The target was a DUF2487 domain-containing protein from Bacillales, and the sequence used may be one domain of it. The starting design was a 64-residue minibinder that placed two helices against the target.

Target sequence: MIWNTKDIELFFQEQKYIDTAVVPLLPVSFGEQAKQEADQAEFIPLVTAMLEKQFKGRMMLLPPFTYFSSESNEQKKDRMLEWADNLKKNGFDHIFLVTSDAYWREAEDGLNADLIWLPSIPMEHMEGKYKQKIIEDQVSQLLKIVVGKWQAN
Starting design: MKLTKKQAGYPPKERKLRREAAAILKPLIKAHKELLKKPGNSLSHQLARALYKANKKHLKEVQE

Backbone model:
Amino acid sequence: MIWNTKDIELFFQEQKYIDTAVVPLLPVSFGEQAKQEADQAEFIPLVTAMLEKQFKGRMMLLPPFTYFSSESNEQKKDRMLEWADNLKKNGFDHIFLVTSDAYWREAEDGLNADLIWLPSIPMEHMEGKYKQKIIEDQVSQLLKIVVGKWQAN
Amino acid sequence: MKLTKKQAGYPPKERKLRREAAAILKPLIKAHKELLKKPGNSLSHQLARALYKANKKHLKEVQE
């Protein structure tokens, strides 16, 4: 399921089956990191959309959690904890935070969610069968990680 | 970027696509290797181990 009017109507009918939330984490700034952050804003939504497409009957892909990179680390973490708490209260027993921002690897402890970090792939000029294969390999391994986490519980 | 001996036999367009793929894969392999220098078994570490292996295999294939 994704966050739109059609799927949210279905969610309330299927809520006991939709136990997993995926939250993309996206930084924003207008400095030296802007291009790398924009690359993440193209890459992470693509990967998480491909992930959700495989698990439509169990997984909801939420709107991205976005933040300015200049926000304090405490403010970012506290806001994410509020999101995790609200998601848990709504039957999302599994929460995956998916990002290419390395900050979250340092903040992972105490998030009440599972962090999945992977390096971004620049999506500009992404043509050809080999680039498509690289993206599909990222998603394939991500699928295995999610299934493995579900099975460990 | 140098082509492997096998890649040197491919058409120019195919060689270009293989070089572009290698240019994407090498930074990914490096980023995962850096993460894995620090011990851990988080989901990110598990993913990094899996992607490191998969990306290295793919790099070898596009350089053949």
């Amino acid at each position: 399921m994704i966050w739109n009017t059609k799927d949210i109507e279905l969610f309330f009918q299927e809520q006991k089956y939709i136990d997993t939330a995926v939250v993309p984490l996206l930084p924003v700034s207008f400095g030296e990191q802007a291009k790398q952050e924009a690359d993440q804003a193209e890459f992470i939504p693509l990967v998480t959309a491909m992930l959700e497409k495989q698990f439509k009957g169990r997984m909801m892909l939420l709107p991205p959690f976005t933040y300015f990179s200049s926000e304090s680390n405490e403010q970012k973490k506290d806001r994410m904890l509020e999101w995790a708490d609200n998601l848990k209260k709504n039957g999302f027993d599994h929460i995956f935070l998916v990002t290419s921002d390395a900050y979250w690897r340092e903040a992972e402890d105490g998030l009440n969610a599972d962090l999945i970090w992977l390096p971004s792939i620049p999506m500009e000029h992404m043509e050809g069968k080999y680039k498509q294969k690289i993206i599909e390999d990222q998603v394939s391994q991500l699928l295995k990680i999610v299934v493995g986490k579900w099975q460990a519980n | 970027m140098k082509l492997t001996k096998k890649q040197a036999g491919y058409p120019p367009k195919e060689r270009k696509l293989r070089r572009e793929a290698a240019a994407i894969l090498k930074p990914l392999i490096k980023a995962h290797k850096e993460l894995l220098k620090k011990p851990g078994n988080s989901l990110s570490h598990q993913l990094a181990r899996a992607l490191y292996k998969a990306n290295k295999k793919h790099l070898k294939e596009v350089q053949e």

In the starting design, helix 1 ran its Leu17, Arg18 and Ala21 along the target's Tyr130, with Ile24 and Leu25 at the target's Ile134. Further along, Leu28, Ala31 and His32 lay at the target's Pro119, and Leu35 reached Arg105 and Trp117. Near the start of this helix, Glu14 formed a salt bridge with the target's Lys129. Helix 2 placed Leu43 and Leu47 in a nonpolar area that included the target's Ile116, Leu142 and Ile145, while Ser44 hydrogen-bonded to the backbone of the target's Leu115 and Trp117. Ala50, Leu51 and Asn55 met the target's Gln138 and Gln141, and His58 and Val62 completed the contact surface.

Both the structures and the effects reported here were computed, not measured; they are plausible but untested predictions. Each design was compared with the current lead, which at first was the starting design.

### Design 1: His58→Phe

His58, on helix 2 of the binder, packed against the target's Lys133 and Ile134. Its substitution by phenylalanine was strongly favored by the calculation, and the design became the current lead. Phe58 kept both contacts and added the target's Tyr130. A likely reason is that a nonpolar aromatic ring suited the neighboring tyrosine and isoleucine better than the more polar imidazole.

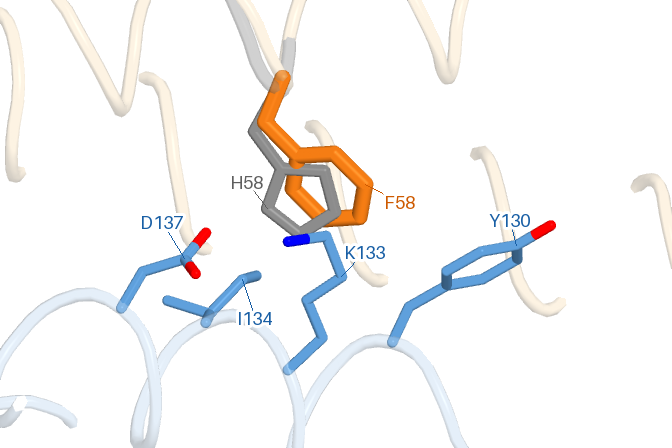
Close-up of His58→Phe with the target's Tyr130, Lys133, Ile134 and Asp137; the old side chain is gray, the new one orange and the target's residues blue. In every panel, a dashed line is a polar contact in that particular model; some don't hold up in repeat predictions, and the text doesn't count them.

### Design 2: Leu51→Asn

In the current lead, Leu51 on helix 2 packed against the target's Gln138 and Gln141. Asparagine, a smaller and polar residue, took its place. The substitution was disfavored by the calculation, so the lead was unchanged. Asn51 still touched both glutamines and gained a hydrogen bond to Gln138, while binder Arg18 lost its hydrogen bond to the target's Tyr130. The new polar contact probably did not repay the loss of leucine's nonpolar surface.

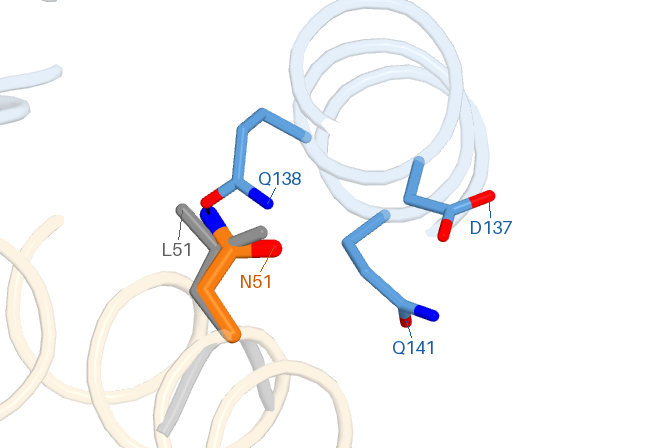
Close-up of Leu51→Asn with the target's Asp137, Gln138 and Gln141.

### Design 3: Leu47→Lys + Leu51→Glu

Two helix 2 leucines were replaced together by charged residues. Leu47 had packed on the target's Gln141, Leu142 and Ile145, and Leu51 on Gln138 and Gln141. Predicted affinity decreased sharply, and the lead stayed in place. Lys47 kept its contacts, added the target's Leu118 and hydrogen-bonded to Gln138; Glu51 still packed on the two glutamines. Elsewhere, Arg18 and Asn55 of the binder lost their hydrogen bonds. Placing charge in a largely nonpolar area was probably costly, though the pair does not show which substitution mattered more.

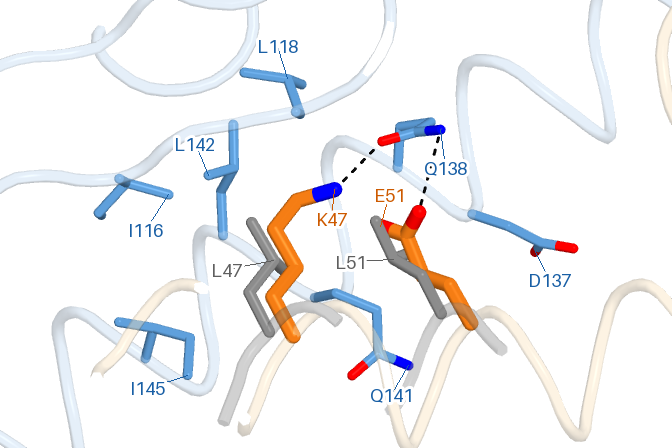
Close-up of Leu47→Lys + Leu51→Glu, with the target's Leu118, Gln138, Gln141, Leu142 and Ile145 among the residues drawn.

### Design 4: Arg18→Met + Ala31→Ser

Both substitutions fell on helix 1. Arg18 packed on the target's Tyr130 and hydrogen-bonded to it, while Ala31 packed on Pro119. The combination was predicted to be deleterious, and the lead was kept. Met18 still lay against Tyr130 but could not replace the hydrogen bond; Ser31 still met Pro119. Loss of arginine's polar contact may have contributed, as may the added polarity beside proline, but the two effects were not separated.

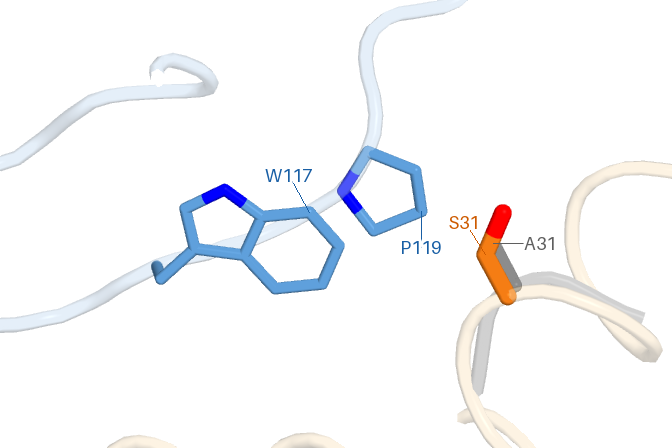
Close-up of Ala31→Ser with the target's Trp117 and Pro119.

### Design 5: Glu34→Asp

Glu34 sat on helix 1 without a steady contact to the target. Aspartate kept the negative charge on a shorter side chain. The substitution was predicted to be neutral, and the lead was retained. Asp34 also made no steady target contact, which fits the absence of any clear effect.

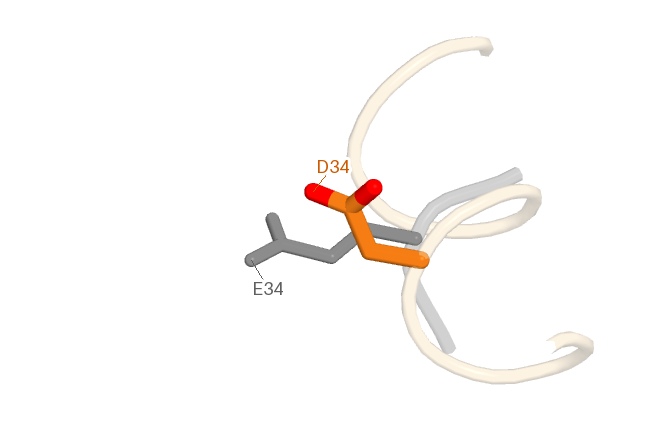
Close-up of Glu34→Asp, where no target residue is close enough to be drawn.

### Design 6: Ala21→Lys

Ala21, a small residue on helix 1, packed on the target's Tyr130. Lysine brought both length and positive charge to this position. The calculation strongly disfavored the change, leaving the lead as it was. Lys21 made only slight contact with the target's Tyr130 and Ile134, and binder Glu14 lost its salt bridge to Lys129 along with its contacts to Tyr130. The larger, charged side chain was probably a poor fit where a small one had sat close to the target.

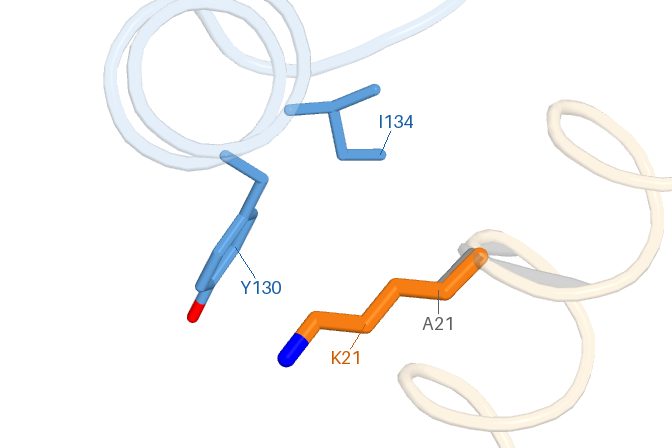
Close-up of Ala21→Lys with the target's Tyr130 and Ile134.

### Design 7: Leu51→His

Leu51 was tested again, this time with histidine in place of the leucine that packed on the target's Gln138 and Gln141. Predicted affinity decreased by a large margin, and the lead did not change. His51 kept the packing and formed hydrogen bonds to Gln138, including to its backbone, yet Arg18 again lost its bond to Tyr130. As with asparagine, added hydrogen bonding apparently failed to make up for a lost nonpolar side chain.

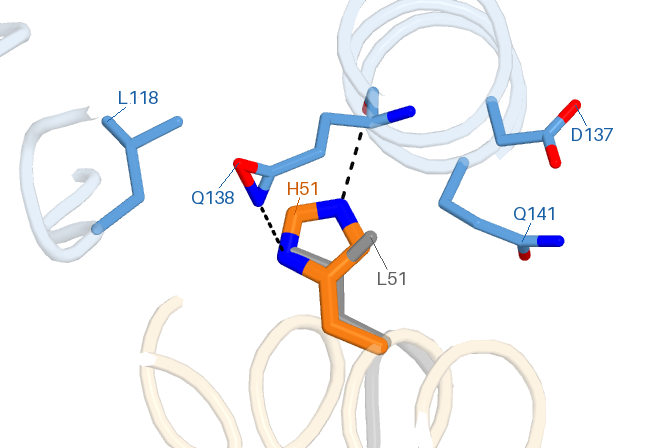
Close-up of Leu51→His with the target's Leu118, Asp137, Gln138 and Gln141.

### Design 8: Leu25→Phe

Leu25, on helix 1, packed on the target's Ile134. Phenylalanine offered a larger nonpolar side chain at the same place. This substitution was predicted to be strongly deleterious, so the current lead stood. Phe25 touched the same isoleucine, and the contacts alone do not explain the result. The ring's greater bulk may have been hard to accommodate.

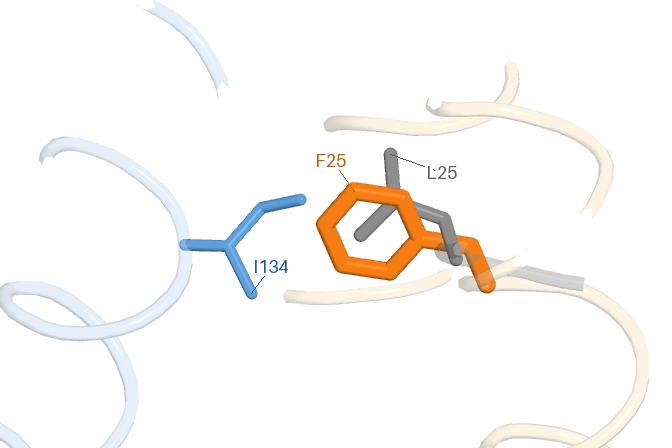
Close-up of Leu25→Phe with the target's Ile134.

### Design 9: Leu28→Tyr + Ala31→Asn

On helix 1, Leu28 packed on the target's Pro119 and Ile121, and Ala31 on Pro119. Both were replaced by larger, more polar residues. The pair was strongly disfavored by the calculation, and the lead was unchanged. Tyr28 kept its packing and gained hydrogen bonds to Gln138 and to the backbone of Pro119; Asn31 still met Pro119. The listed contacts therefore do not account for the loss. Extra size and polarity are possible causes, but neither substitution can be blamed alone.

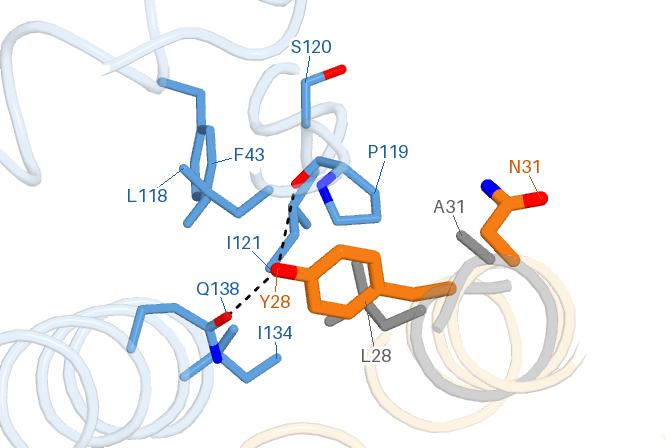
Close-up of Leu28→Tyr + Ala31→Asn, with the target's Pro119, Ile121 and Gln138 among the residues drawn.

### Design 10: Leu43→Val

Leu43 on helix 2 had wide contacts, packing on the target's Phe96, Asp114, Ile116, Ile145 and Lys149. Valine is also nonpolar but shorter. Predicted affinity decreased, and the lead was kept. Val43 reached only Asp114 and Ile145; Leu47 gained contact with the target's Leu118, while Arg18 lost its hydrogen bond to Tyr130. The shorter side chain probably left part of the nonpolar surface uncovered.

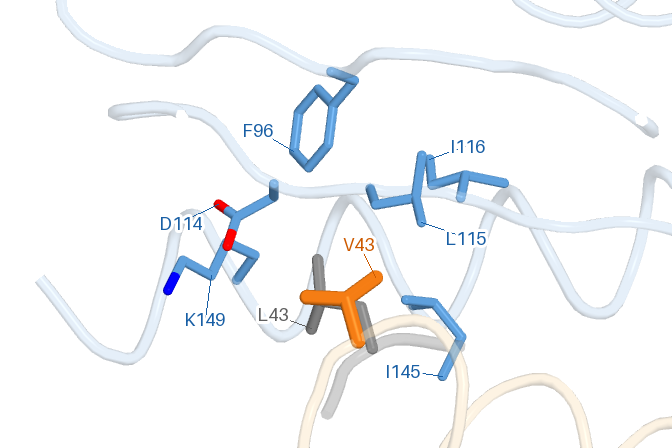
Close-up of Leu43→Val, with the target's Phe96, Asp114, Ile116, Ile145 and Lys149 among the residues drawn.

### Design 11: Glu14→Arg + Ala21→Asn

Glu14 formed a salt bridge with the target's Lys129 and also hydrogen-bonded to and packed on Tyr130, which Ala21 touched as well. Here Glu14 reversed its charge and Ala21 became polar. The combination was predicted to be strongly deleterious, and the lead remained. Arg14 had no steady target contact, Asn21 still packed on Tyr130, and Arg18 lost its contacts there. Repulsion between Arg14 and the target's Lys129 is a likely contributor, though the share due to Asn21 is unknown.

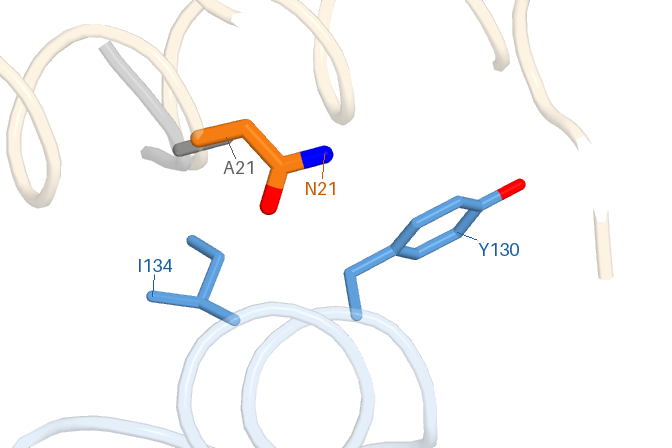
Close-up of Ala21→Asn with the target's Tyr130 and Ile134.

### Design 12: Ala50→Thr

Ala50, on helix 2, packed on the target's Gln141. Threonine was somewhat larger and carried a hydroxyl group. The calculation disfavored it, and the lead was not replaced. Thr50 packed on the same glutamine, so the contacts do not explain the decline; the added bulk may have fitted less well.

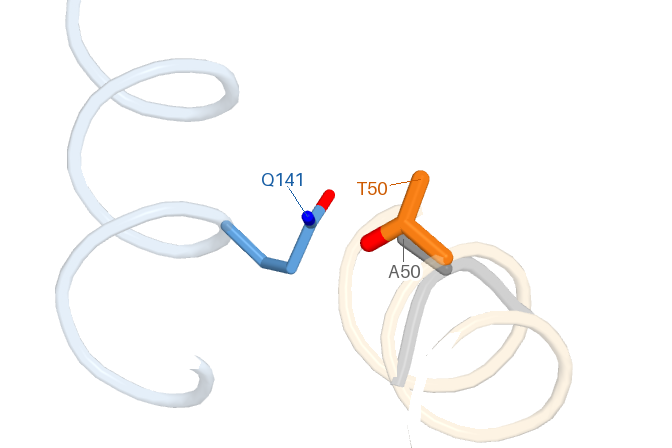
Close-up of Ala50→Thr with the target's Gln141.

### Design 13: Leu25→Arg

At Leu25, which packed on the target's Ile134, arginine introduced a long, positively charged side chain. A large decrease in predicted affinity followed, and the lead stayed. Arg25 kept the isoleucine contact and formed a salt bridge with the target's Asp137. However, Glu14 no longer packed on Tyr130, Leu43 lost Lys149, and Asn55 lost its bond to Gln138; Leu47 gained Leu118. The new salt bridge apparently did not offset the cost of a larger, charged residue here.

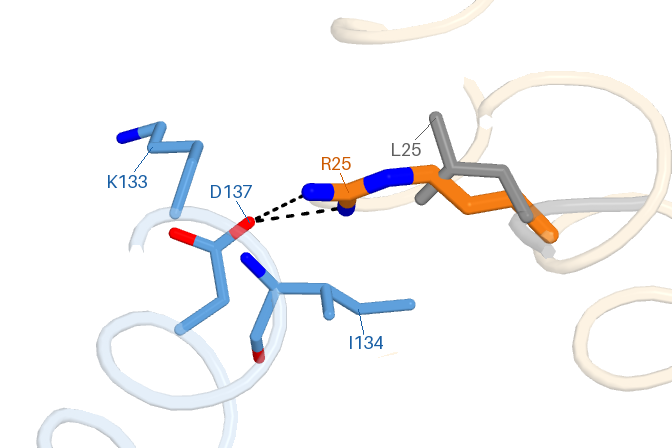
Close-up of Leu25→Arg with the target's Lys133, Ile134 and Asp137.

### Design 14: Leu43→Tyr

Leu43, with its broad packing from the target's Phe96 to Lys149, was next replaced by a bulkier aromatic residue. The substitution was strongly disfavored by the calculation, and the lead held. Tyr43 touched Asp114, Ile145 and Lys149 but no longer Phe96 or Ile116, and both Arg18 and Asn55 lost hydrogen bonds. Tyrosine's size and hydroxyl group were probably poorly suited to a site that leucine had filled.

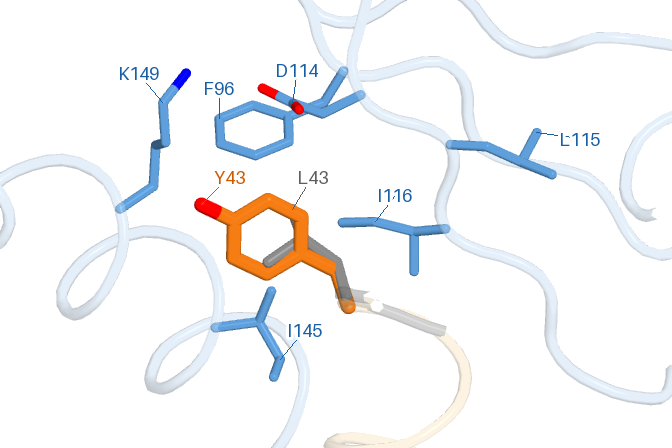
Close-up of Leu43→Tyr, with the target's Phe96, Asp114, Ile116, Ile145 and Lys149 among the residues drawn.

### Design 15: Leu17→Met + Asn55→Asp

Leu17 on helix 1 packed on the target's Tyr130, and Asn55 on helix 2 hydrogen-bonded to Gln138. Together, the substitutions were predicted to be neutral, and the lead was retained. Met17 still packed on Tyr130 and Asp55 still bonded to Gln138, although Leu47 lost contact with Leu142. Similar chemistry at both positions may explain the small effect, but opposing effects could also have cancelled.

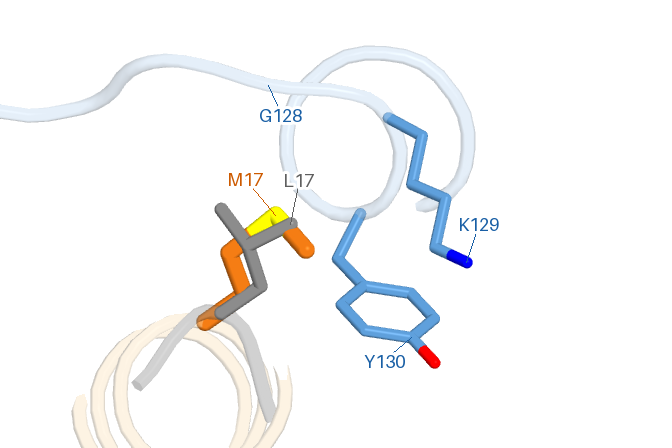
Close-up of Leu17→Met with the target's Gly128, Lys129 and Tyr130.

### Design 16: His32→Asn + Ala54→Val

His32 on helix 1 packed on the target's Pro119, whereas Ala54 on helix 2 had no steady target contact. The pair was favored by the calculation, and this design became the current lead. Asn32 made only slight contact with Pro119, while Val54 packed on the target's Asp137. Arg18 lost its hydrogen bond to Tyr130. The larger nonpolar side chain at position 54 may have helped by adding contact, but the separate contributions are unknown.

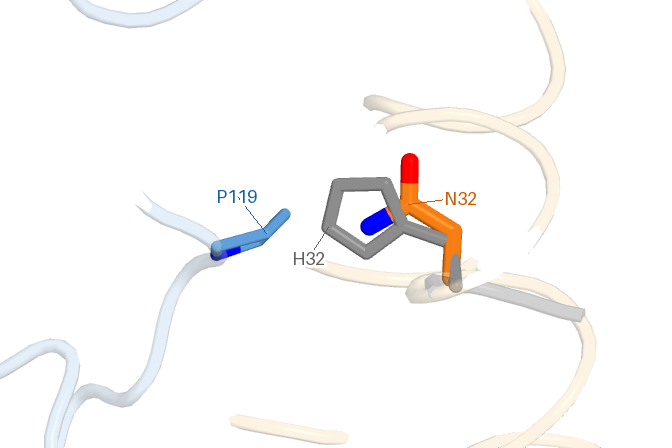
Close-up of His32→Asn with the target's Pro119.

### Design 17: Leu25→Phe

The earlier phenylalanine substitution was repeated in the new lead, where Leu25 still packed on the target's Ile134. Again it was predicted to be strongly deleterious, and the lead was unchanged. Phe25 kept the isoleucine contact, while Val54 gained Gln141 and Val62 gained Tyr130. These additions did not rescue the design, and excess size at position 25 remains a reasonable inference.

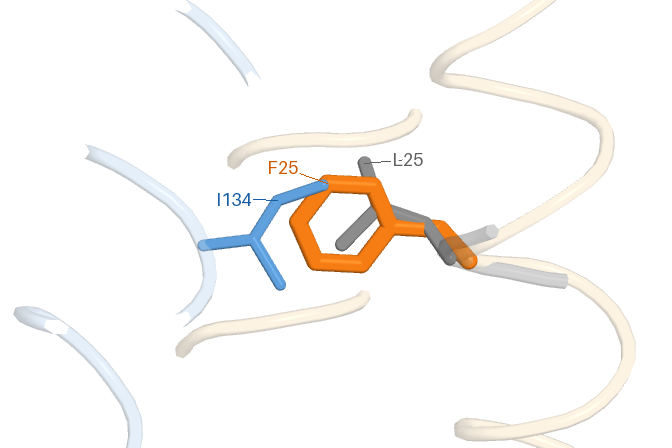
Close-up of Leu25→Phe in the later lead with the target's Ile134.

### Design 18: Glu14→Ile

Glu14 still held its salt bridge to the target's Lys129 and its contacts to Tyr130. Isoleucine removed the charge altogether. Predicted affinity decreased, and the lead was kept. Ile14 only grazed Lys129 and Tyr130, although Leu17 gained Glu127 and Val62 gained Tyr130. Loss of the attraction between opposite charges is the likely reason.

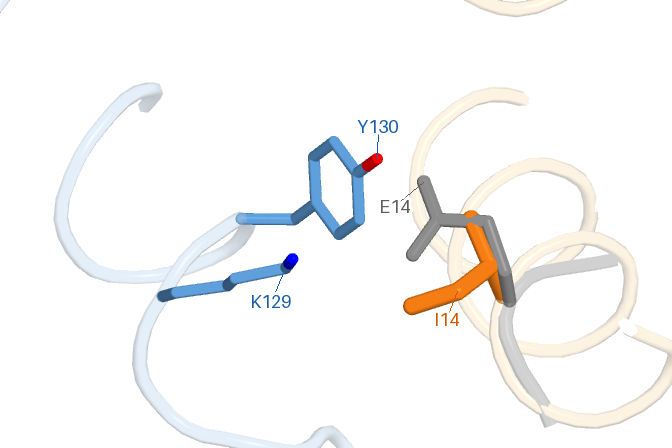
Close-up of Glu14→Ile with the target's Lys129 and Tyr130.

### Final design

The best design overall carried His32→Asn, Ala54→Val and His58→Phe. Its predicted affinity was much higher than that of the starting design.

Final design: MKLTKKQAGYPPKERKLRREAAAILKPLIKANKELLKKPGNSLSHQLARALYKVNKKFLKEVQE

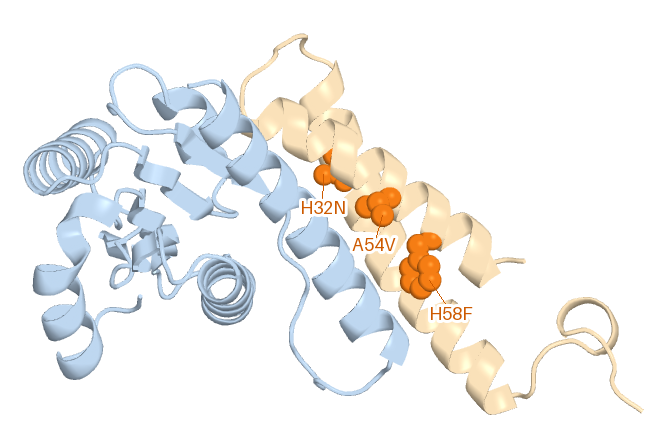
The whole final complex, with the target pale blue, the binder pale orange and the side chains that differ from the start shown as orange spheres.

### What this target wants from a binder

The predictions favor a nonpolar helix 2 with side chains of well-matched size. Leucine was preferred at position 43, where both shorter valine and bulkier tyrosine lost contacts. Position 51 also favored leucine: asparagine and histidine each fared worse despite new hydrogen bonds. Leu47 is best kept nonpolar, although its lysine variant was tested only alongside a change at 51. At position 58, phenylalanine was the clearest gain, set against the target's Tyr130, Lys133 and Ile134. Valine at 54 is promising but was never separated from Asn32.

On helix 1, the predictions favor glutamate at position 14, facing the target's Lys129, and leucine at 25, where neither phenylalanine nor arginine was tolerated. Small alanines suited positions 21 and 50; the evidence for alanine at 31, and for leucine at 28, came only from combined substitutions. Ile24, Leu35 and Ser44 also made contacts but were not varied.

The main things to avoid are positive charge near the target's Lys129, added bulk where the helices sit close, and polar replacements for buried leucines. A new hydrogen bond or salt bridge was not a reliable sign of improvement: several designs gained one and still declined, while the final design did without Arg18's bond to Tyr130.